The target is a bacterial hemerythrin-like domain-containing protein with this sequence: MTLIEWKDEFKTGIPALDYEHREMVNLLNRLYIDLAGDGSRENVVAFLGEVYARISAHFALEEAVMRERRYDGLPAHKLDHERLLEDIRDLMDSYEGRGDDDEAFRTDFGGRLKAWFVDHFREQDARLHRLLGG

The starting design, a minibinder of 94 residues, has this sequence: MSFAEQLKEIGKDLKEKYKNYNSKIKYYPGGENSGDYVINVRDIEFRAVVIKDGDLYKLVLINAKGIYLFKEASVKDDLREVVFKSIEEFLSLQ

Predicted starting complex, target first:
Amino acid sequence: MTLIEWKDEFKTGIPALDYEHREMVNLLNRLYIDLAGDGSRENVVAFLGEVYARISAHFALEEAVMRERRYDGLPAHKLDHERLLEDIRDLMDSYEGRGDDDEAFRTDFGGRLKAWFVDHFREQDARLHRLLGG
Amino acid sequence: MSFAEQLKEIGKDLKEKYKNYNSKIKYYPGGENSGDYVINVRDIEFRAVVIKDGDLYKLVLINAKGIYLFKEASVKDDLREVVFKSIEEFLSLQ
């Protein structure tokens, strides 16, 4: 079962970023499979941590590409990245504060992660097309 | 000691190392191959992401102003030294 299906609309047109986007989708799907197979509180915390660490590194690489290309929108883009990372940290902290492992919470969290990544990939494509076109 | 347990212990060592700087350090455990530190030291707030990827340790250090440092090291290296050195190098760039 996949959390995120790769879609052509996730492509930025920059091969290095498209490769990283594909790797992130693969990572999330693999971690989701592990989560669904165990469902324990400890596995959810590990899943969140792994996603957070990998996403932080990926965003840093994206920002480095944008800086090398002197994108005017880099500060706003980095702010969006930081906001998403803060949201993930808040979810990690919220999950650690819960007393119980809860399938409904895991399902809701998976849906929210999916929405964040789909929105991020779509936003990234739109921004980079404008910069490449301009 | 597992990679994750090493990162947790390194987090405690970081708190001790920077205790005289009005510092805050929080360790976020990841899976068995990753972890993240949120660090405020010398009025510099940044993150240090540490990943074990096959035979390599990969580190990404980042602050809100877009200053970052990428490091790789062999897993045969002392992880504590790699992390401490990377953090000090990052601080020196600020």

The site lies on the target's helices. It combines small and nonpolar residues, including Tyr52, Ala53, Ala57, Ala60 and Leu61, with charged ones such as Glu50, Glu63, Arg67, Glu82, Arg89 and Asp93. The binder meets this surface with five strands.

Each step alters the parent sequence, meaning the best design so far, and is compared with it. All complexes are computed models, so every contact and binding outcome is a prediction rather than a measurement.

## Step 1: Gly31Asn

Gly31Asn, in the binder's first strand, is computed to be unfavorable. Gly31 lies lightly against the target's Ala46, Gly49 and Glu50, whereas the asparagine variant has no reliable placement. There may be too little room for a side chain here.

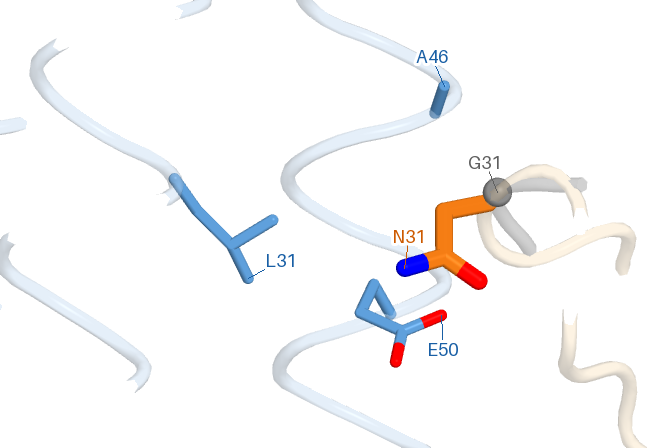
Gly31Asn is laid onto the parent's pose, with the old residue in gray, the new one in orange and the target's Leu31, Ala46 and Glu50 in blue. The close-ups each come from a single predicted structure, whose polar contacts are dashed; the text counts only contacts that most of the models share.

## Step 2: Arg47Ala

With Arg47Ala, the design is expected to be a weaker binder. Arg47, in the third strand, forms a salt bridge with the target's Glu82 but also sits near the like charge of its Arg89. Alanine removes both interactions and leaves the binding mode uncertain, suggesting that the arginine contributes more than the repulsion costs.

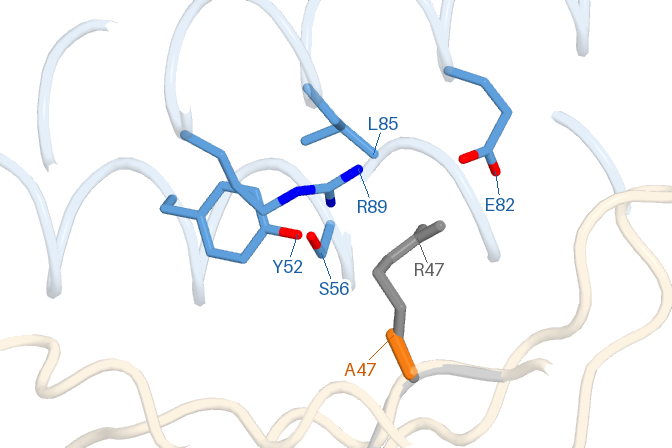
Arg47Ala is overlaid on the parent's pose, near the target's Glu82, Leu85 and Arg89.

## Step 3: Pro29Val

Pro29Val is inferior by the score. The first-strand proline only grazes the target's Val45 and Gly49, and the valine variant cannot be placed with confidence. Such light contacts explain little, though proline's restricted backbone may help shape this stretch.

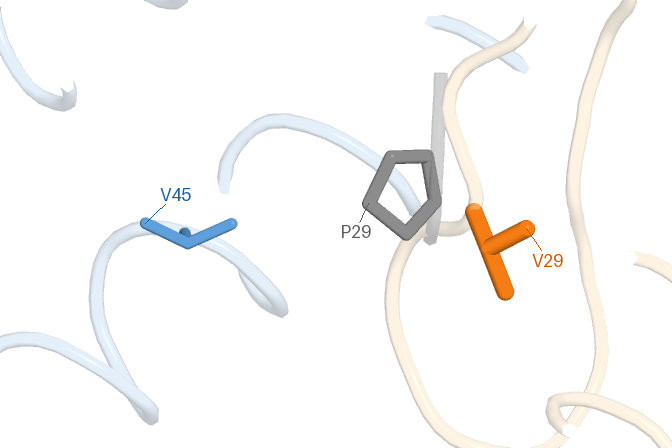
Pro29Val is superimposed on the parent's pose beside the target's Val45.

## Step 4: Asn63Tyr

Asn63Tyr makes the design less likely to bind, by the model. Asn63, in the fourth strand, has a backbone hydrogen bond to the target's Lys78, and no dependable complex emerges with tyrosine. A backbone bond could survive a change of side chain, so the bulky ring may instead disturb the local geometry.

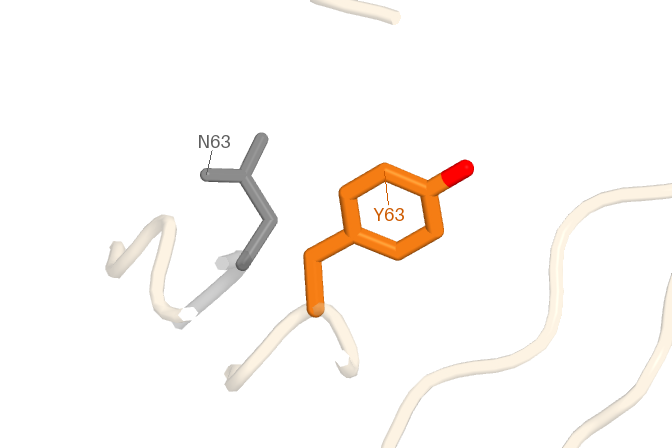
Asn63Tyr is shown with no target residue close enough to be drawn.

## Step 5: Tyr68Thr

A weaker binder is expected from Tyr68Thr. The fifth-strand tyrosine rests against the target's Glu63 and Arg67, whose long side chains offer carbon surface as well as charge. Threonine is probably too short to reach them, although the variant's position is too uncertain to confirm this.

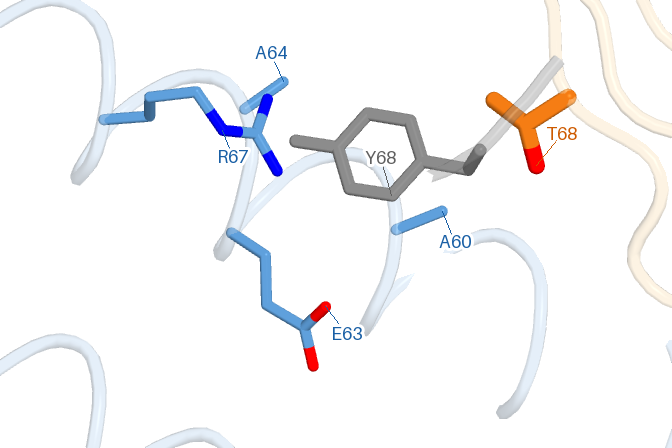
Tyr68Thr appears with the target's Ala60, Glu63, Ala64 and Arg67.

## Step 6: Phe70Val

Phe70Val, also in the fifth strand, is computed to be unfavorable. Phenylalanine makes a hydrophobic contact with the target's Leu61, while valine yields no convincing arrangement. The smaller side chain plausibly leaves that leucine uncovered.

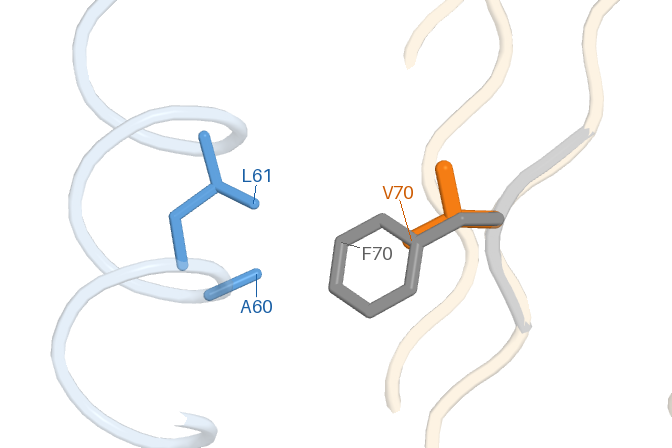
Phe70Val is laid onto the parent's pose by the target's Ala60 and Leu61.

## Step 7: Gly30Thr

By the score, Gly30Thr is inferior. Gly30 brings the first strand into faint contact with the target's Ala46, Gly49 and Glu50, and with threonine the fit becomes unclear. A branched side chain may crowd the helix or resist a backbone shape that glycine allows.

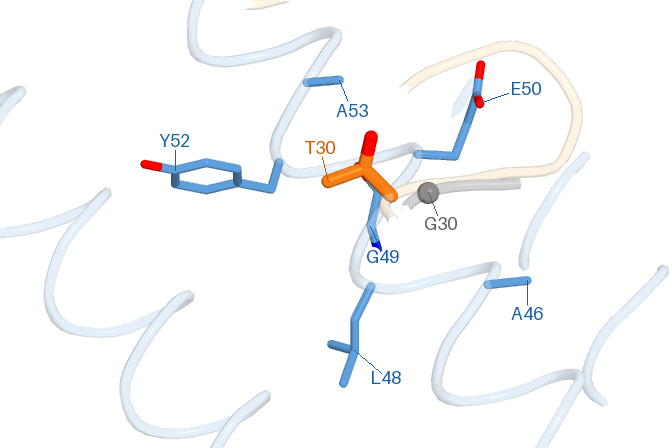
Gly30Thr is overlaid on the parent's pose among target residues including Ala46, Gly49 and Glu50.

## Step 8: Ile51Asp

The Ile51Asp variant is less likely to bind, by the model, so the starting design remains the parent sequence. Ile51, in the third strand, brushes the target's Arg54 and Ala57. Aspartate could in principle pair with that arginine, but no trustworthy complex is predicted. Partly burying a charge may cost more than such pairing returns.

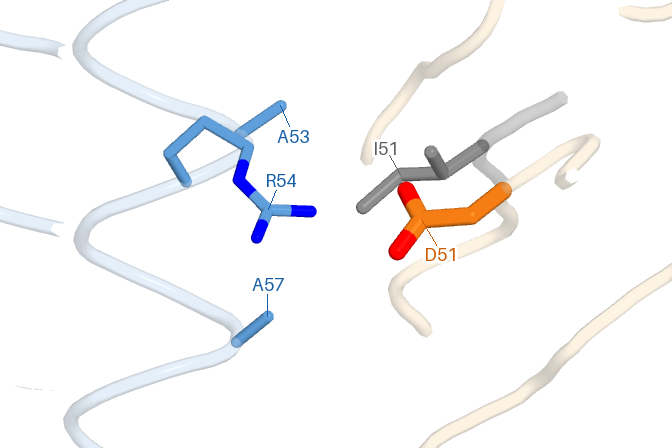
Ile51Asp is drawn with the target's Ala53, Arg54 and Ala57.

## Step 9: Ser34Ile

Ser34Ile is computed to be favorable and joins the parent sequence. The second-strand serine hydrogen-bonds to the target's Glu50, whereas isoleucine lies against Glu50, Ala53 and Arg54. Covering an alanine and the carbon stems of its charged neighbors appears to be worth more than a hydrogen bond for which water can compete.

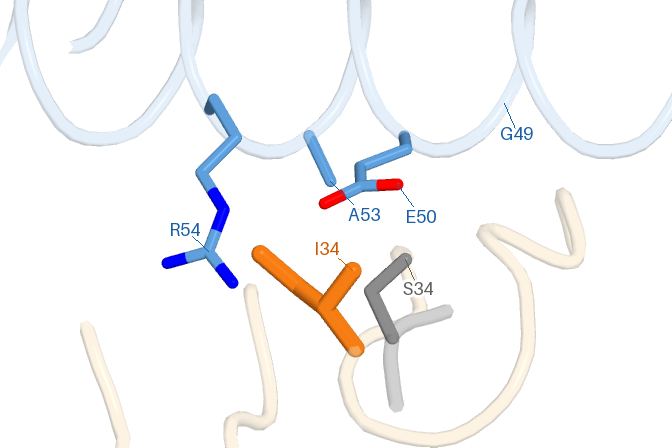
Ser34Ile is shown beside the target's Gly49, Glu50, Ala53 and Arg54.

## Step 10: Gly30Asp

Gly30Asp is far inferior by the score. Glycine's glancing contacts with the target's Ala46, Gly49 and Glu50 give way to an unresolved binding mode. As with threonine, lack of room is a plausible cause, and repulsion from Glu50 may add to it.

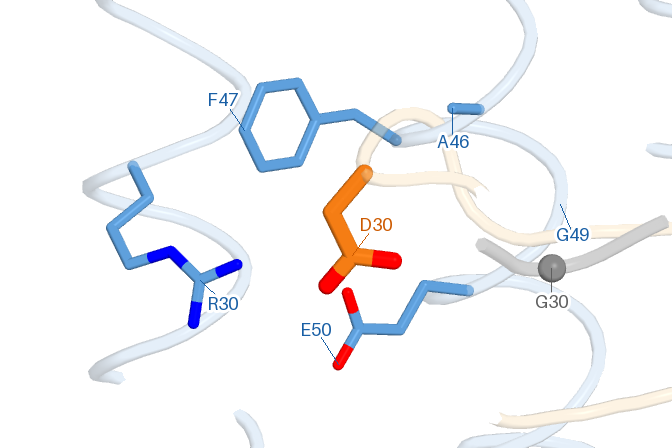
Gly30Asp is superimposed on the parent's pose near target residues including Ala46, Gly49 and Glu50.

## Step 11: Ile39Val

Ile39Val is computed to be about neutral and is not carried forward. Neither side chain at this second-strand position keeps a steady contact with the target, which is consistent with the small trim making little difference.

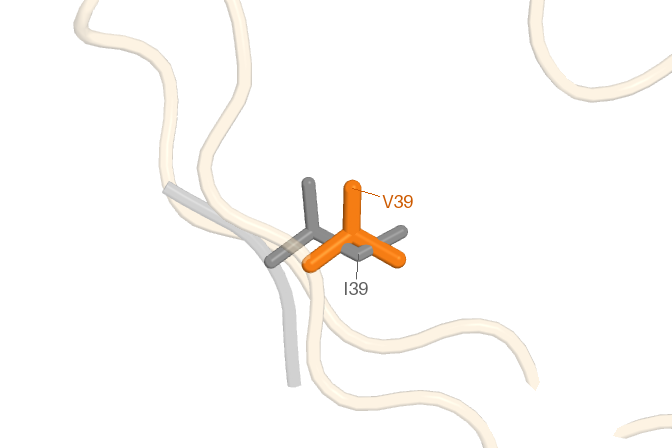
Ile39Val is shown with no target residue within drawing distance.

## Step 12: Tyr68Met

Tyr68Met is expected to give a much weaker binder. In the current parent sequence, Tyr68 merely skims the target's Ala64, yet the methionine variant has no reliable placement. That contact does not explain so large a loss, though a flexible chain may be a poor substitute for a rigid ring.

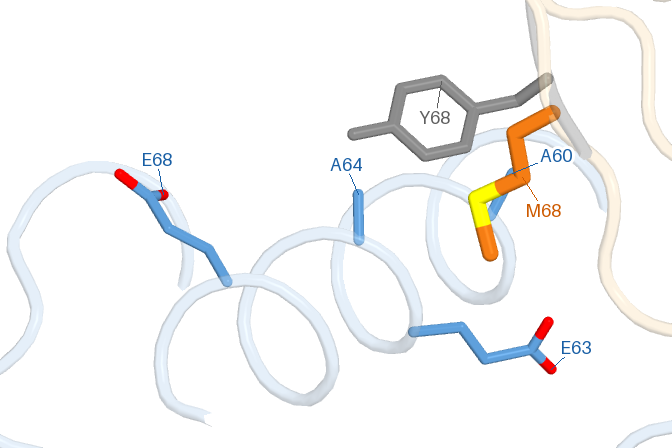
Tyr68Met appears with the target's Ala60, Glu63, Ala64 and Glu68.

## Step 13: Tyr68Phe

Tyr68Phe is computed to be strongly unfavorable. Phenylalanine keeps the ring and lacks only the hydroxyl, but the complex again becomes uncertain. This points to a role for the polar group, one that tyrosine's light contact with the target's Ala64 does not reveal.

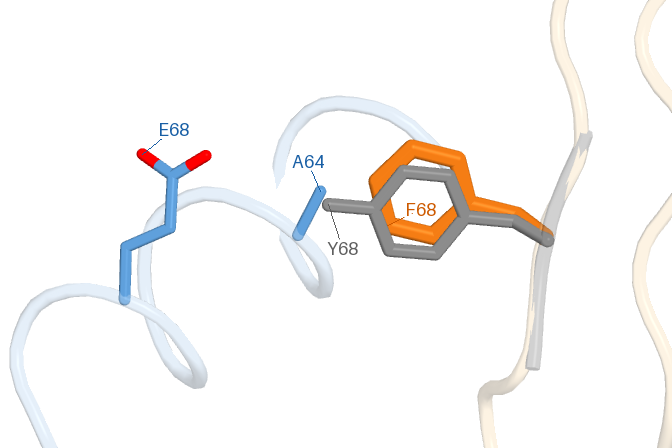
Tyr68Phe is laid onto the parent's pose beside the target's Ala64 and Glu68.

## Step 14: Pro29His

By the model, Pro29His leaves the design far less likely to bind. Proline has only marginal contact with the target's Val45, Gly49 and Glu50, and histidine gives no well-defined arrangement. Since valine also fares poorly, proline's compact, constrained shape may be what matters.

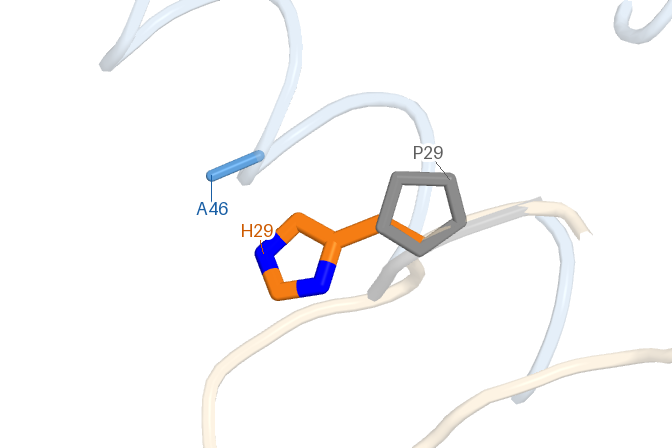
Pro29His is overlaid on the parent's pose next to the target's Ala46.

## Step 15: Asp36Val

Asp36Val is expected to give a much stronger binder, and it joins Ser34Ile in the parent sequence. The second-strand aspartate sits against the target's Tyr52, while valine contacts both Tyr52 and Ala53. Elsewhere, the binder's Val38 gains contact with the target's Tyr52 and Arg89, and the binder's Tyr28 with the target's Asp93.

A carboxylate must shed water to lie on a largely nonpolar patch. Valine avoids that cost and suits a strand backbone, which may let neighboring residues settle more closely on the target.

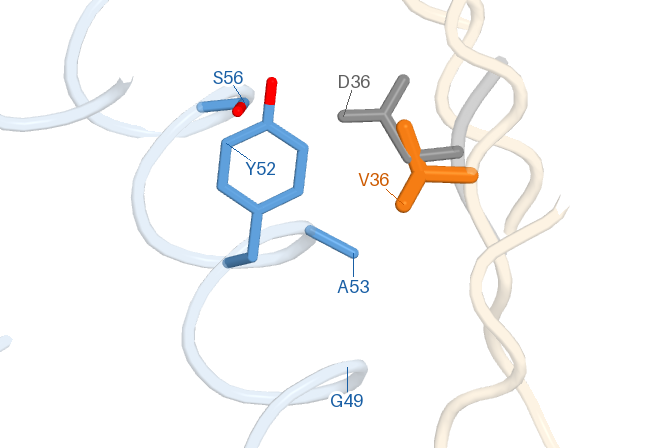
Asp36Val is drawn with the target's Gly49, Tyr52, Ala53 and Ser56.

## Step 16: Ile62Ser

Ile62Ser is superior by the score and is carried forward. The fourth-strand isoleucine presses against the target's Ser56 and Ala60, which serine only just reaches. New contacts appear around it, however: the binder's Arg47, Tyr68 and Phe70 meet the target's Leu85, Ala60 and Ala64, respectively. Isoleucine may act as a wedge, so that a smaller residue lets its neighbors approach the helices.

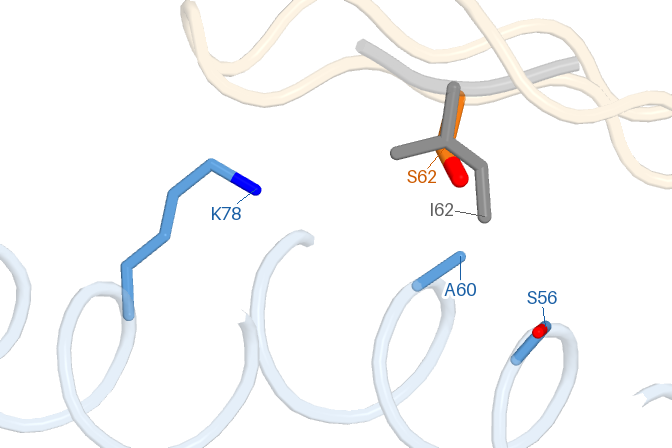
Ile62Ser is shown with the target's Ser56, Ala60 and Lys78.

## Step 17: Tyr68Trp

Tyr68Trp is about equal by the score, and the parent sequence keeps tyrosine. Tyr68 now nestles among the target's Ala60, Glu63, Ala64 and Arg67 and hydrogen-bonds to Glu63. Tryptophan preserves all of this and also reaches the target's Lys78, without a clear benefit.

Both residues combine an aromatic ring with a hydrogen-bond donor, unlike threonine, methionine and phenylalanine. That may be what the position needs, although those substitutions are judged in earlier parent sequences.

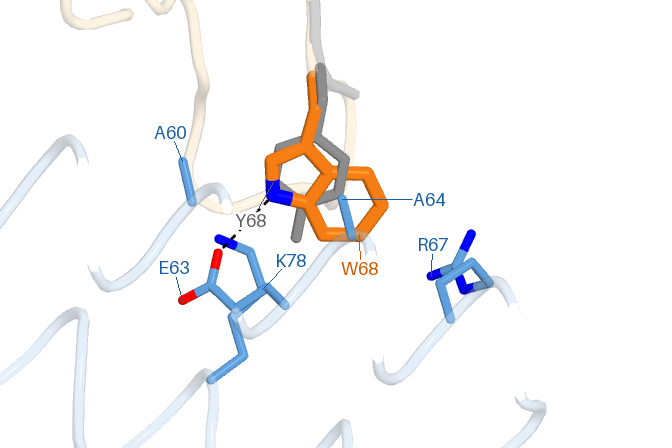
Tyr68Trp appears among the target's Ala60, Glu63, Ala64, Arg67 and Lys78.

## Step 18: Tyr28Glu

Tyr28Glu is computed to be highly unfavorable. The first-strand tyrosine lies across the target's Arg89, Met92 and Asp93 and hydrogen-bonds to Asp93, whereas the glutamate variant cannot be positioned reliably. Losing the ring and bringing a negative charge near Asp93 probably outweigh any attraction to Arg89.

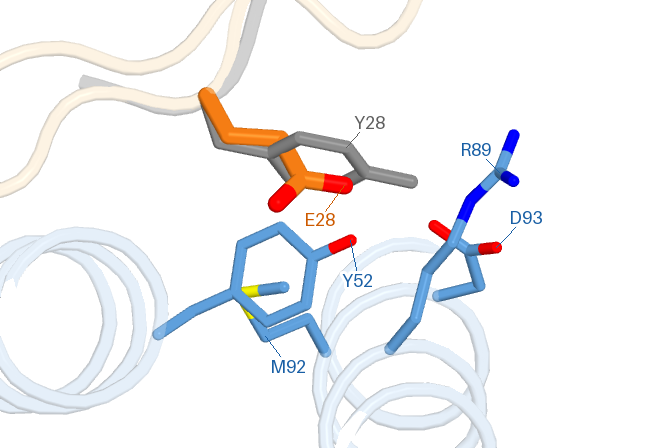
Tyr28Glu is superimposed on the parent's pose with the target's Tyr52, Arg89, Met92 and Asp93.

## What the predictions favor

The best design carries Ser34Ile + Asp36Val + Ile62Ser. Its interface is modeled with confidence, and it is expected to be a much stronger binder than the starting design.

Its sequence is: MSFAEQLKEIGKDLKEKYKNYNSKIKYYPGGENIGVYVINVRDIEFRAVVIKDGDLYKLVLSNAKGIYLFKEASVKDDLREVVFKSIEEFLSLQ

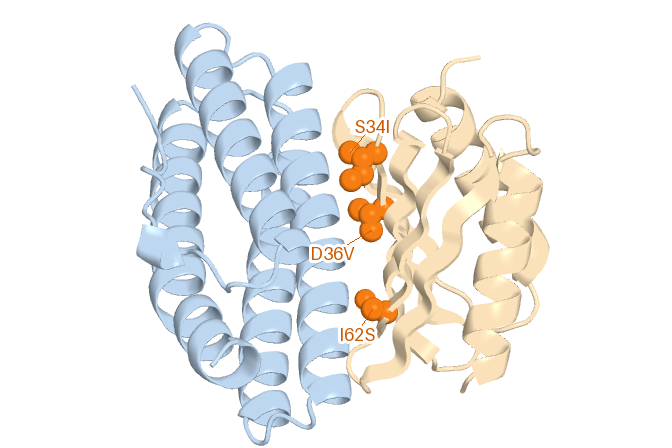
The whole final complex is shown with the target in pale blue, the binder in pale orange and the side chains of Ser34Ile + Asp36Val + Ile62Ser as orange spheres.

The predictions favor branched nonpolar side chains over the target's Tyr52, Ala53 and Ala57, supplied by the binder's Ile34 and Val36 alongside the unvaried Val38, Val49 and Val60. Opposite the target's Ser56 and Ala60, a small serine at binder position 62 is preferred to isoleucine.

Around this center, they favor Tyr28 against the target's Arg89, Met92 and Asp93, tyrosine or tryptophan at position 68 to hydrogen-bond with the target's Glu63, and Phe70 over its Leu61. The binder's Arg47 is best kept for its salt bridge to the target's Glu82, and Asn63, with its backbone bond to the target's Lys78, is preferred to tyrosine.

By the model, the things to avoid in the binder are replacing Pro29, Gly30 or Gly31, shrinking the aromatic residues at the interface, and placing an acidic side chain at position 28, 30, 36 or 51.